The starting design was an antibody Fv directed at a nucleotidyltransferase from Micrococcaceae, and it had no settled way of sitting on that target. All structures and outcomes described here were computed, and no binding was measured.

Target sequence: MTEPVEVLADPSGVPVRVQWHSRWYVVLGEPARWFQRRAWWLETSRAERGRQGLVSHKIWRLELRLEAAPAAQSRTVDVVHDVHSGRWRVVRVHE

Starting design: VH: EVQLVQSGAEVKKPGASVKVSCKASGYTFTDYAMHWVRQAPGQGLEWIGYILPATGSTTYRRKFQGRVTMTADTSTSTVYMELSSLRSEDTAVYYCARRDGVDMAFDYWGQGTLVTVSS VL: DVQVTQSPSSLSASVGDRVTITCRSSQSDDDGYENYNLSWYLHKPGKAPQLLIYEVSNRASGVPDRFSGSGSGTDFTLTISSLQPEDFATYYCQQHSLGTKTFGQGTKVEIK

Predicted starting complex, target first:
């Protein structure tokens, strides 16, 4: 299950703000970055072969807090940047 | 060509504050986060936190919250770290370090600033 | 917080020796993700730390081929294939975790 999300990154590409479910969140702290060999979130493409056959994807683990509610509990989500479409997607929401 | 030049050594009494500067050159200052790391005598490296110069946004390790303030001056390409309510345990060499967004590692470091806290 | 433990805490070696330092992170990822958020640094007294290895196994620019990194999951290794006089230093691994960065306690490599 994935959903589109708007991510604002700093100029070096690190996420700093996220619009998710029509609300703006700030990224708290240093994001974690992970790798995924298989892009299971690309359900319409069983094996995106591209030029290399298997593509490692960088997943950003972000701690998000509502901008409008500084005292709110944060949420942890995993997002990925789809280099082909230029879009960002939430690929996992953590408890 | 990337250089991070820090302010000179400081000697402070317990309870005082210290403000260390880190002037960046050789790259676009607002493109990278600036982190601070310290090393107390006989100890390992300890991460303090970072600032995003483009926005002024900061994040501090919980241990330092309430005592540390980081600021950036984009007109001079300089970051500052201020540590208040100094204790003898704060005696350390303080480093600024640039985080590379591609690999999330510290690729360039300042020369270090010795802060000594003694009565 | 993620804990990172290096081994050994110190070692004595001669020029030309093969040196191996290990780093174990309490952080693991078993949800189909691989943890590549580990770096190695060299630090000499009076000098700034120097990045050696990023993302487990990639040498930073200008780092000699004798330095290599490997590992996966929670166990990571820095290897110096043939120790040189300039390699006597303290080595730190660093694990990036959500919201923080954690250094190992360091491994001091001393001349025998």
């Amino acid at each position: 299950m994935t959903e589109p999300v708007e991510v604002l990154a700093d100029p070096s590409g690190v996420p700093v703000r996220v619009q998710w479910h029509s609300r703006w969140y700030v990224v708290l702290g240093e994001p974690a970055r992970w790798f995924q060999r298989r892009a299971w979130w690309l359900e319409t493409s069983r094996a995106e072969r591209g030029r290399q056959g298997l593509v490692s994807h960088k997943i950003w683990r972000l701690e998000l807090r509502l901008e409008a509610a500084p005292a709110a509990q944060s949420r942890t989500v995993d997002v990925v940047h789809d280099v082909h479409s230029g879009r960002w997607r939430v690929v996992r929401v953590h408890e | 060509e990337v250089q991070l030049v820090q302010s000179g050594a400081e000697v402070k009494k317990p309870g005082a504050s210290v403000k260390v500067s880190c002037k960046a050159s050789g790259y676009t200052f607002t493109d990278y986060a600036m982190h601070w790391v310290r090393q107390a005598p006989g100890q390992g490296l300890e991460w303090i936190g970072y600032i995003l110069p483009a926005t002024g946004s900061t994040t501090y390790r919980r241990k330092f919250q309430g005592r540390v303030t980081m600021t950036a001056d984009t007109s001079t390409s300089t970051v500052y770290m201020e540590l208040s309510s100094l204790r003898s345990e704060d005696t350390a060499v303080y480093y600024c370090a640039r985080r590379d967004g591609v690999d999330m590692a510290f690729d360039y470091w300042g020369q270090g600033t010795l802060v000594t806290v003694s009565s | 917080d993620v804990q990172v433990t290096q081994s050994p805490s110190s070692l004595s070696a001669s020029v030309g020796d093969r040196v191996t330092i290990t780093c174990r992170s309490s952080q693991s990822d078993d949800d189909g993700y691989e943890n590549y958020n580990l770096s190695w640094y060299l630090h000499k007294p009076g000098k700034a730390p120097q990045l050696l290895i990023y993302e487990v196994s990639n040498r930073a620019s200008g780092v000699p081929d004798r330095f290599s990194g490997s590992g996966s999951g929670t166990d990571f290794t820095l290897t110096i294939s043939s120790l040189q006089p300039e390699d006597f230093a303290t080595y730190y691994c660093q694990q990036h975790s959500l919201g923080t960065k954690t250094f190992g306690q360091g491994t001091k490599v001393e001349i025998k």

Antibody residues are marked HC (heavy chain) or LC (light chain) and numbered sequentially along each chain. Residues without a chain label belong to the target. Each step altered the best design so far, called the template.

Step 1 combined HC Arg99→Trp in CDR-H3 with LC Tyr33→Leu in CDR-L1, and the calculation disfavored it. One loop traded a positive charge for a bulky ring, while the other lost an aromatic side chain. Neither version could be placed reliably on the target, so no contact explained the difference.

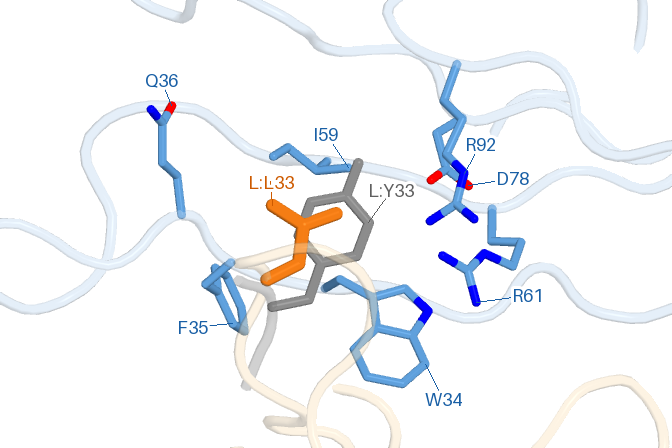
LC Tyr33→Leu, with the old side chain in gray, the new one in orange, and target residues including Trp34, Gln36 and Ile59 in blue. Dashes in these pictures mark polar contacts in a single prediction; the text goes by what most predictions agree on, which may be fewer bonds.

In step 2, HC Gly101→Phe in CDR-H3 and LC Ser97→Arg in CDR-L3 gave a poorer predicted binder. Both put large side chains at small positions, and losing a glycine also restricts the shapes a loop can adopt. The antibody's placement remained uncertain.

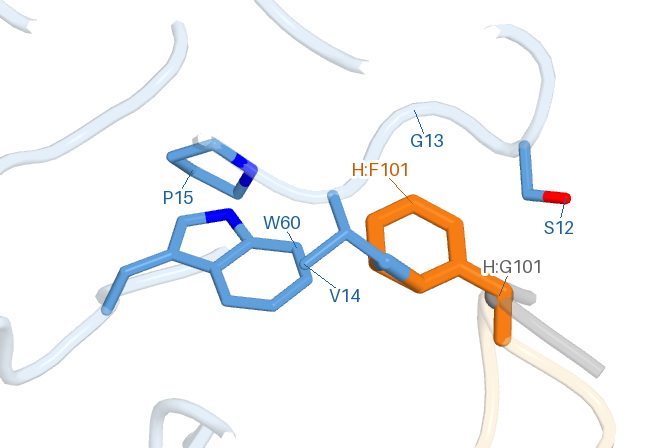
HC Gly101→Phe beside target Gly13, Val14 and Trp60.

Step 3, HC Gly101→Trp with LC Leu98→Phe in CDR-L3, was predicted to be harmful. Aromatic rings can bury a lot of surface, but these brought no clear binding mode. Two different rings at HC position 101 had now fared badly, though each came with another replacement.

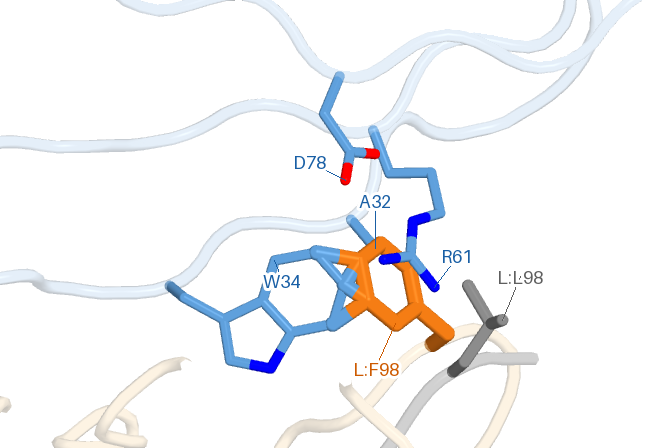
LC Leu98→Phe near target Ala32, Trp34 and Arg61, with the old binder overlaid on the new pose.

Step 4 paired HC Met104→Gln in CDR-H3 with LC His96→Arg in CDR-L3 and produced a poorer predicted binder. A hydrophobic side chain became polar, and a compact ring became long and charged. Without a dependable pose, the cause stayed open.

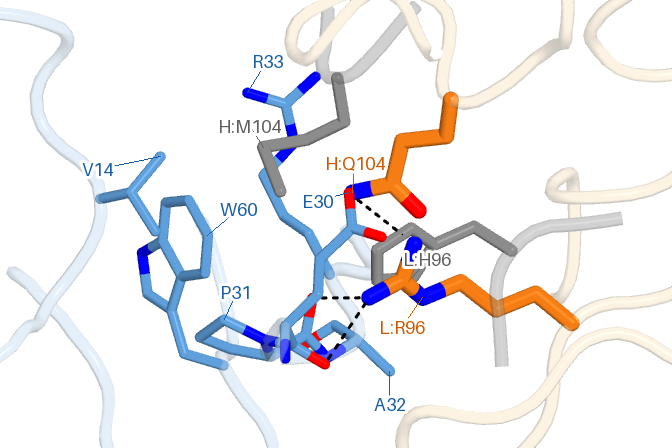
HC Met104→Gln and LC His96→Arg with target Val14, Glu30, Pro31 and Trp60.

HC Asp31→Gln in CDR-H1 and LC Glu55→Trp in CDR-L2 made up step 5, which was disfavored by the calculation. Removing these two negative charges still left the antibody without a defined site.

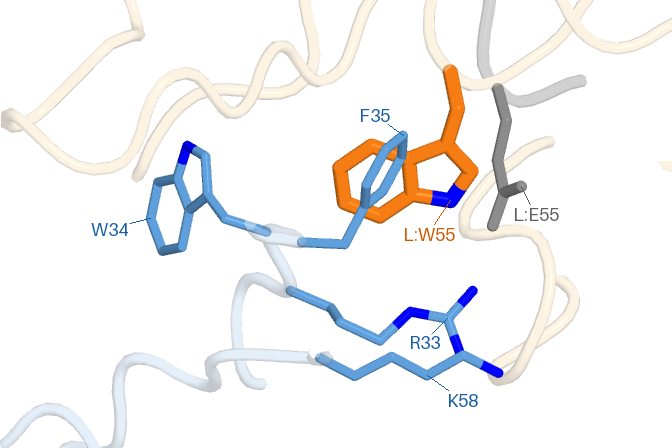
LC Glu55→Trp near target Arg33, Phe35 and Lys58.

Step 6 introduced HC Arg99→Ser and LC Gly99→Lys, a pair predicted to be harmful. In effect, it moved a positive charge from CDR-H3 to CDR-L3. There were again no trustworthy contacts to interpret, and the starting design remained the template.

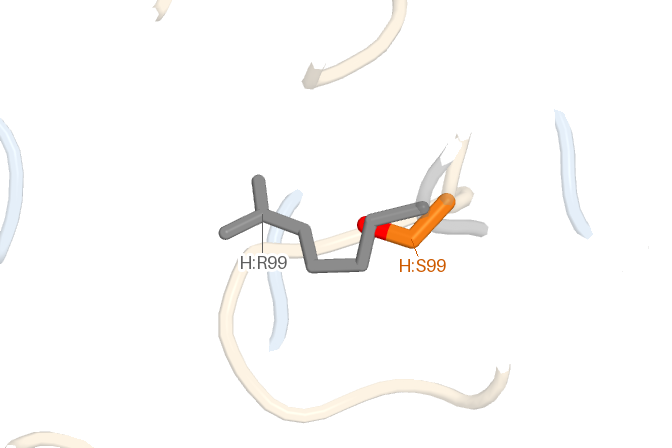
HC Arg99→Ser, with the old binder overlaid on the new pose and no target residue close enough to draw.

Step 7 joined LC Asp31→Lys in CDR-L1 to LC Leu98→Arg in CDR-L3, and the calculation favored it. The antibody now took up a definite position, in which LC Arg98 formed a salt bridge with Glu63 on a target strand. Leucine cannot make such a pairing, so the arginine may have helped anchor the complex.

LC Lys31 was harder to read. It lay against Arg92, bringing two positive charges together, which would ordinarily carry a cost. The contributions of the two replacements could not be separated, and both entered the template.

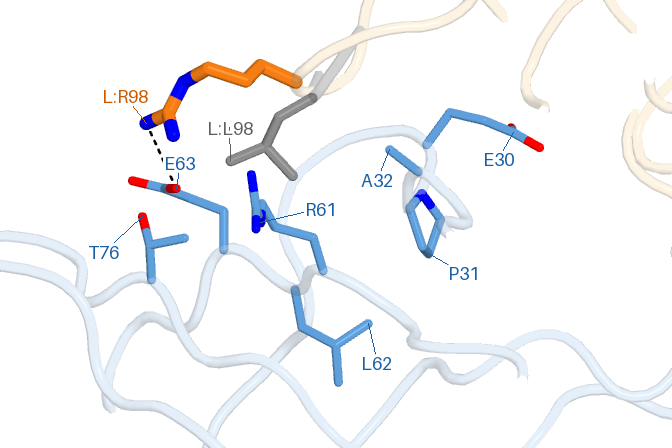
LC Leu98→Arg with target residues including Arg61, Glu63 and Thr76.

In step 8, LC Gly32→Ser and LC Glu34→Arg, both in CDR-L1, made a far poorer predicted binder. In the template, LC Gly32 had grazed Phe35, Gln36 and Arg37, where a target strand gives way to a helix. LC Glu34 had made a backbone-to-backbone hydrogen bond with Phe35 and a salt bridge with Arg37. The variant lost its defined pose. The new arginine may have repelled Arg37, or serine may have disturbed a loop shape that depended on glycine.

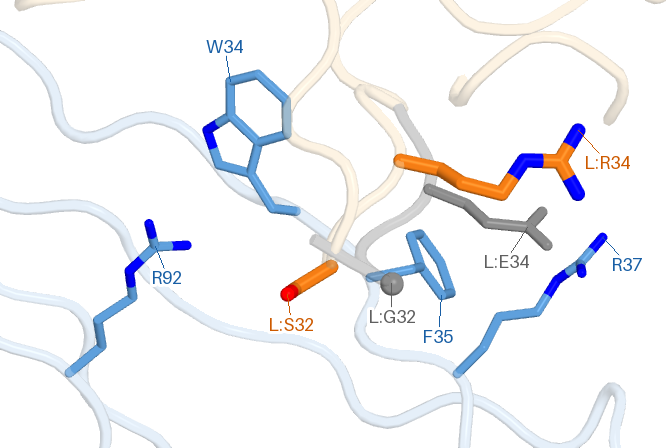
LC Glu34→Arg and LC Gly32→Ser beside target Trp34, Phe35 and Arg37.

Step 9, HC Asp31→Met with HC Arg99→Tyr, was predicted to be very harmful. HC Asp31 had simply rested against Pro11, whereas HC Arg99 had formed salt bridges with both Asp10 and Glu30 and touched Val14. Tyrosine offers no positive charge to those two acidic loop residues. That was a plausible reason why the variant no longer docked convincingly, although the methionine may have contributed.

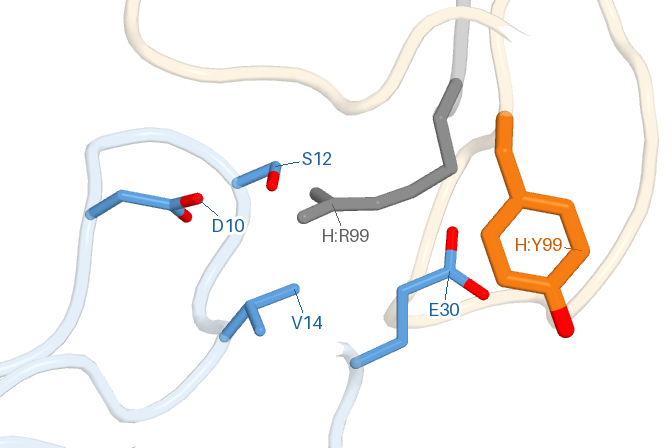
HC Arg99→Tyr among target Asp10, Ser12, Val14 and Glu30.

Step 10 made the CDR-L1 replacements LC Tyr33→Arg and LC Glu34→Asp, which the calculation strongly disfavored. The ring of LC Tyr33 had nestled against Trp34, Gln36 and Ile59, a largely hydrophobic patch that probably suited a charged side chain less well. Aspartate kept the charge of LC Glu34 but shortened its reach toward Arg37. No reliable pose survived the pair.

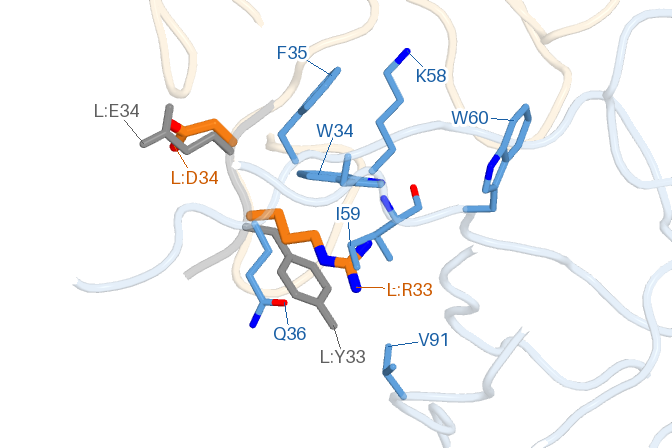
LC Tyr33→Arg and LC Glu34→Asp, overlaid on the earlier pose near target Trp34, Gln36 and Ile59.

With LC Asp30→Val in CDR-L1 and LC Ser97→Phe in CDR-L3, step 11 yielded a much poorer predicted binder. LC Asp30 had formed salt bridges with Arg61 and Arg92, both on target strands, and valine could replace neither. LC Ser97 had only brushed Ala32, but a light contact does not guarantee room for a phenyl ring. Either change could have caused the loss of a clear pose.

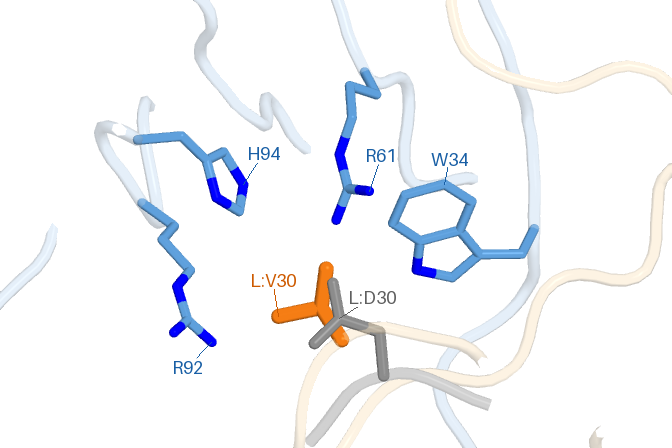
LC Asp30→Val with target Trp34, Arg61, Arg92 and His94.

Step 12 brought HC Asp31→Ser and HC Ala33→Asn into CDR-H1 and was predicted to be helpful. HC Ser31 kept the contact with Pro11. HC Ala33 had made no consistent contact, but the longer, polar asparagine reached Glu30 with a hydrogen bond.

Elsewhere, HC Val102 settled against Gly13, Arg33 and Trp60, while HC Tyr50 and HC Thr59 lost interactions with Gly29 and HC Arg99 lost its contact with Val14. The bond to Glu30 was an attractive explanation, but the repacking or the removal of a negative charge could also have mattered. Both replacements were carried forward.

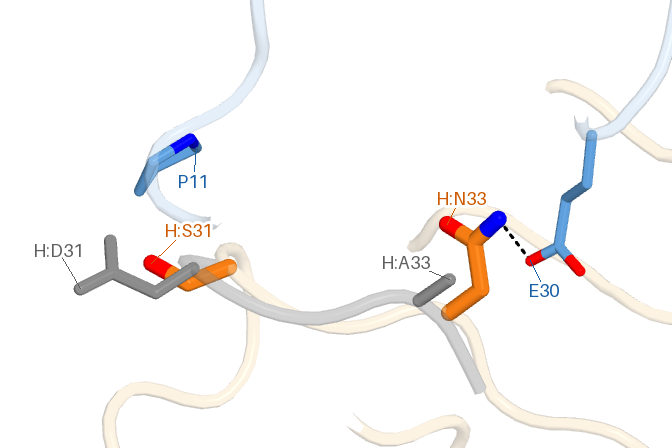
HC Asp31→Ser and HC Ala33→Asn beside target Pro11 and Glu30.

Step 13 combined HC Met104→Gln with the reversal LC Lys31→Asp, and it was heavily disfavored by the calculation. HC Met104 had sat among Val14, Glu30, Pro31 and Trp60. Glutamine gave up this mostly hydrophobic niche to lie against Arg33 and hydrogen-bond to its backbone. LC Asp31 exchanged the like-charge contact for salt bridges with Arg61 and Arg92, plus a backbone hydrogen bond to Arg92.

The whole antibody also shifted. Hydrogen bonds appeared to Arg33, Trp34 and Asp78, but HC Arg99 lost its links to Asp10 and Ser12, and HC Val102 stopped packing against Arg33. The new polar contacts apparently did not repay what was lost, a reminder that a promising salt bridge has to be judged with the rest of the interface.

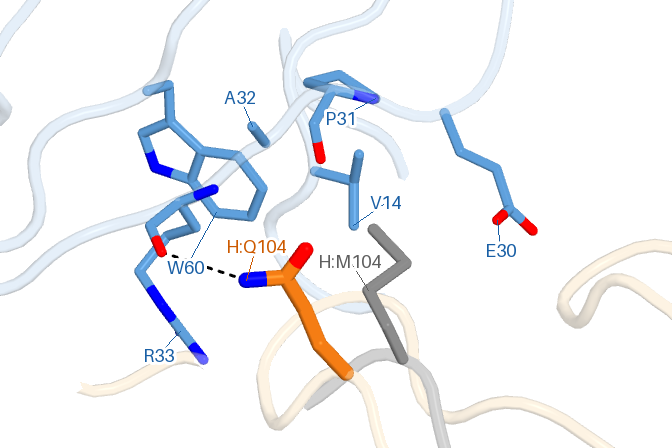
HC Met104→Gln among target Val14, Glu30, Pro31, Arg33 and Trp60.

In step 14, LC Ser28→Ile in CDR-L1 and LC His96→Lys in CDR-L3 were predicted to be very harmful. LC Ser28 had made only glancing contact with Trp34. LC His96 had been more deeply involved, hydrogen-bonding to the backbone of Glu30 and Pro31 and fitting against Glu30 and Ala32. A flexible lysine probably could not reproduce the ring's geometry, though the isoleucine was not ruled out. The variant had no dependable placement.

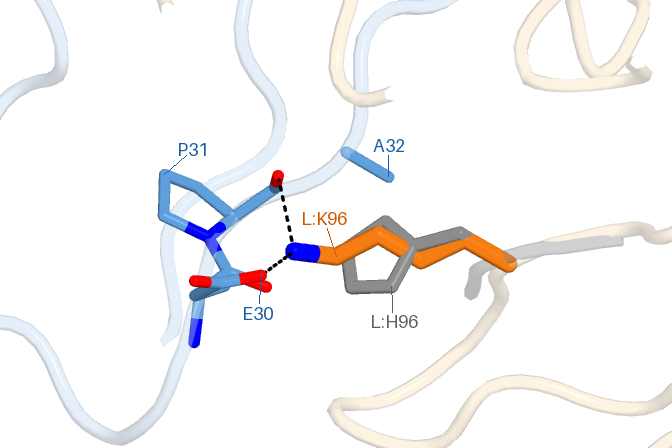
LC His96→Lys next to target Glu30, Pro31 and Ala32.

Step 15 paired HC Ser31→Asn with LC Glu34→Ala and gave a far better predicted binder. HC Asn31 rested on Pro11 just as serine had. LC Ala34 kept the backbone hydrogen bond with Phe35 and still touched Arg37, but the salt bridge was gone.

These contacts did not explain so large a gain. One possibility was that LC position 34 worked mainly through its backbone and was best served by a small, neutral side chain. That would fit the poor showings of arginine and aspartate there, although none of these replacements was tested alone. The pair became part of the template.

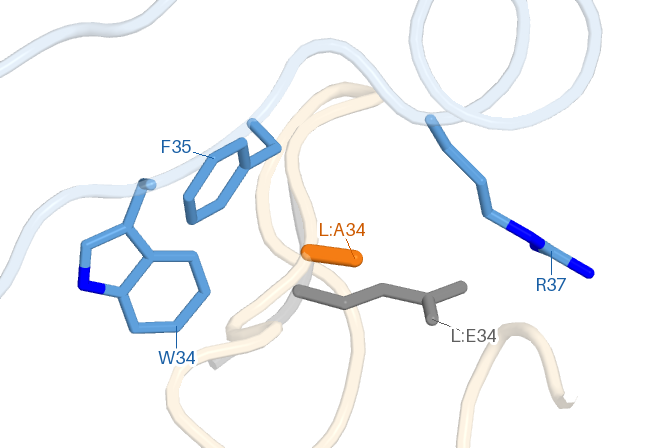
LC Glu34→Ala beside target Trp34, Phe35 and Arg37.

LC Asn37→Ile in CDR-L1 and LC His96→Asp followed in step 16, and the calculation strongly disfavored them. LC Asn37 had hydrogen-bonded to the backbone of Arg33, which an isoleucine side chain cannot do. Aspartate was a poor stand-in for histidine as a hydrogen-bond donor to the backbone of Glu30 and Pro31, and it put a negative charge near Glu30. Either could explain why the pose became uncertain.

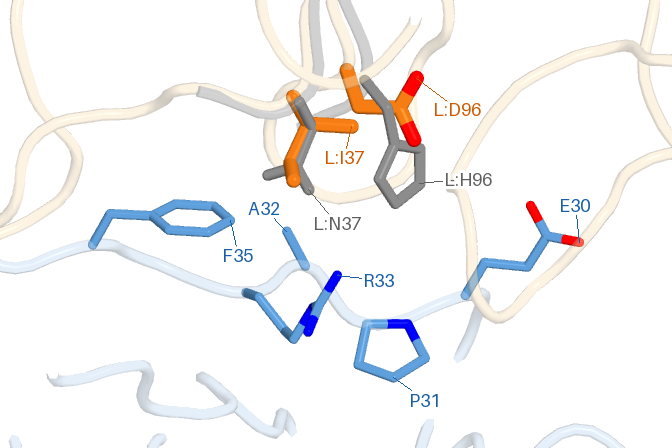
LC Asn37→Ile and LC His96→Asp, overlaid on the earlier pose near target Glu30, Pro31 and Arg33.

Step 17, LC Lys31→Asp with LC Tyr36→Lys in CDR-L1, produced a much poorer predicted binder with no clear pose. LC Lys31 had lain against Arg92, and LC Tyr36 against Phe35 and Trp40. Lysine lacks the broad, flat face that suits such aromatic neighbors, so breaking up this cluster may have outweighed any relief of repulsion near Arg92.

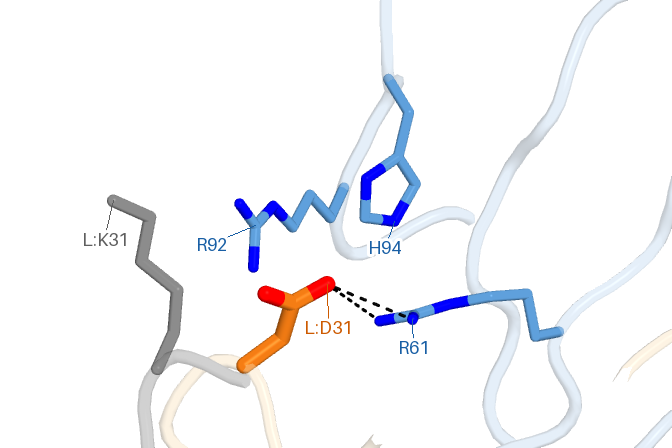
LC Lys31→Asp with target Arg61, Arg92 and His94.

Step 18 coupled HC Asn33→Ser with LC Lys31→Asp and was predicted to be very harmful, leaving the antibody without a reliable position. Serine may have been too short to keep the hydrogen bond from HC Asn33 to Glu30. Yet every return to LC Asp31 had gone badly, whatever its partner. The lysine's contact with Arg92 may therefore have been more useful than the charges suggested, though no step isolated it.

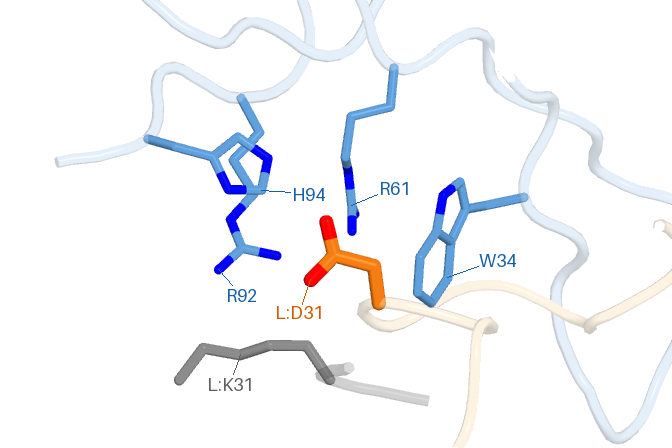
LC Lys31→Asp, overlaid on the earlier pose near target Trp34, Arg61 and Arg92.

The best design overall was the template from step 15, carrying HC Asp31→Asn, HC Ala33→Asn, LC Asp31→Lys, LC Glu34→Ala and LC Leu98→Arg. It was a far better predicted binder than the starting design, and its interface was modelled with moderate confidence.

Final design: VH: EVQLVQSGAEVKKPGASVKVSCKASGYTFTNYNMHWVRQAPGQGLEWIGYILPATGSTTYRRKFQGRVTMTADTSTSTVYMELSSLRSEDTAVYYCARRDGVDMAFDYWGQGTLVTVSS VL: DVQVTQSPSSLSASVGDRVTITCRSSQSDDKGYANYNLSWYLHKPGKAPQLLIYEVSNRASGVPDRFSGSGSGTDFTLTISSLQPEDFATYYCQQHSRGTKTFGQGTKVEIK

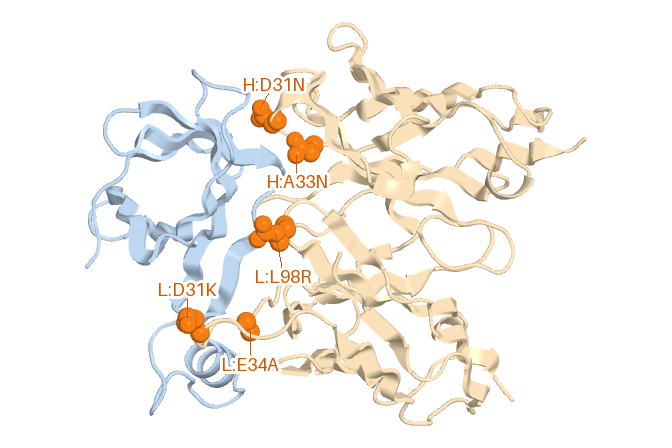
The final complex, with the target in pale blue, the antibody in pale orange, and side chains that differ from the start as orange spheres.

The predictions favored a binder that surrounded the target's Glu30 with hydrogen-bond donors and positive charge. HC Asn33 and HC His35 hydrogen-bonded to it, HC Arg99 and LC Lys101 formed salt bridges with it, and HC Tyr50, LC His96 and LC Gly99 held its backbone. Other charges were matched too, with HC Arg99 also reaching Asp10, LC Arg98 facing Glu63, and LC Asp30 pairing with Arg61 and Arg92.

They also favored a CDR-L1 lying close along the target from Arg33 to Arg37. Small residues at LC positions 32 and 34 and an asparagine at LC position 37 bonded to the target's backbone, while LC Tyr33 and LC Tyr36 covered the patches around Trp34 and Phe35. In CDR-H3, hydrophobic HC Val102 and HC Met104 met Trp60.

Because replacements came in pairs, advice on any single position remained an inference. Still, the calculations argued against removing the charge of HC Arg99 or LC Asp30, putting charges in place of those two CDR-L1 tyrosines or LC His96, making HC Met104 polar, or restoring LC Asp31 just because it promised more salt bridges.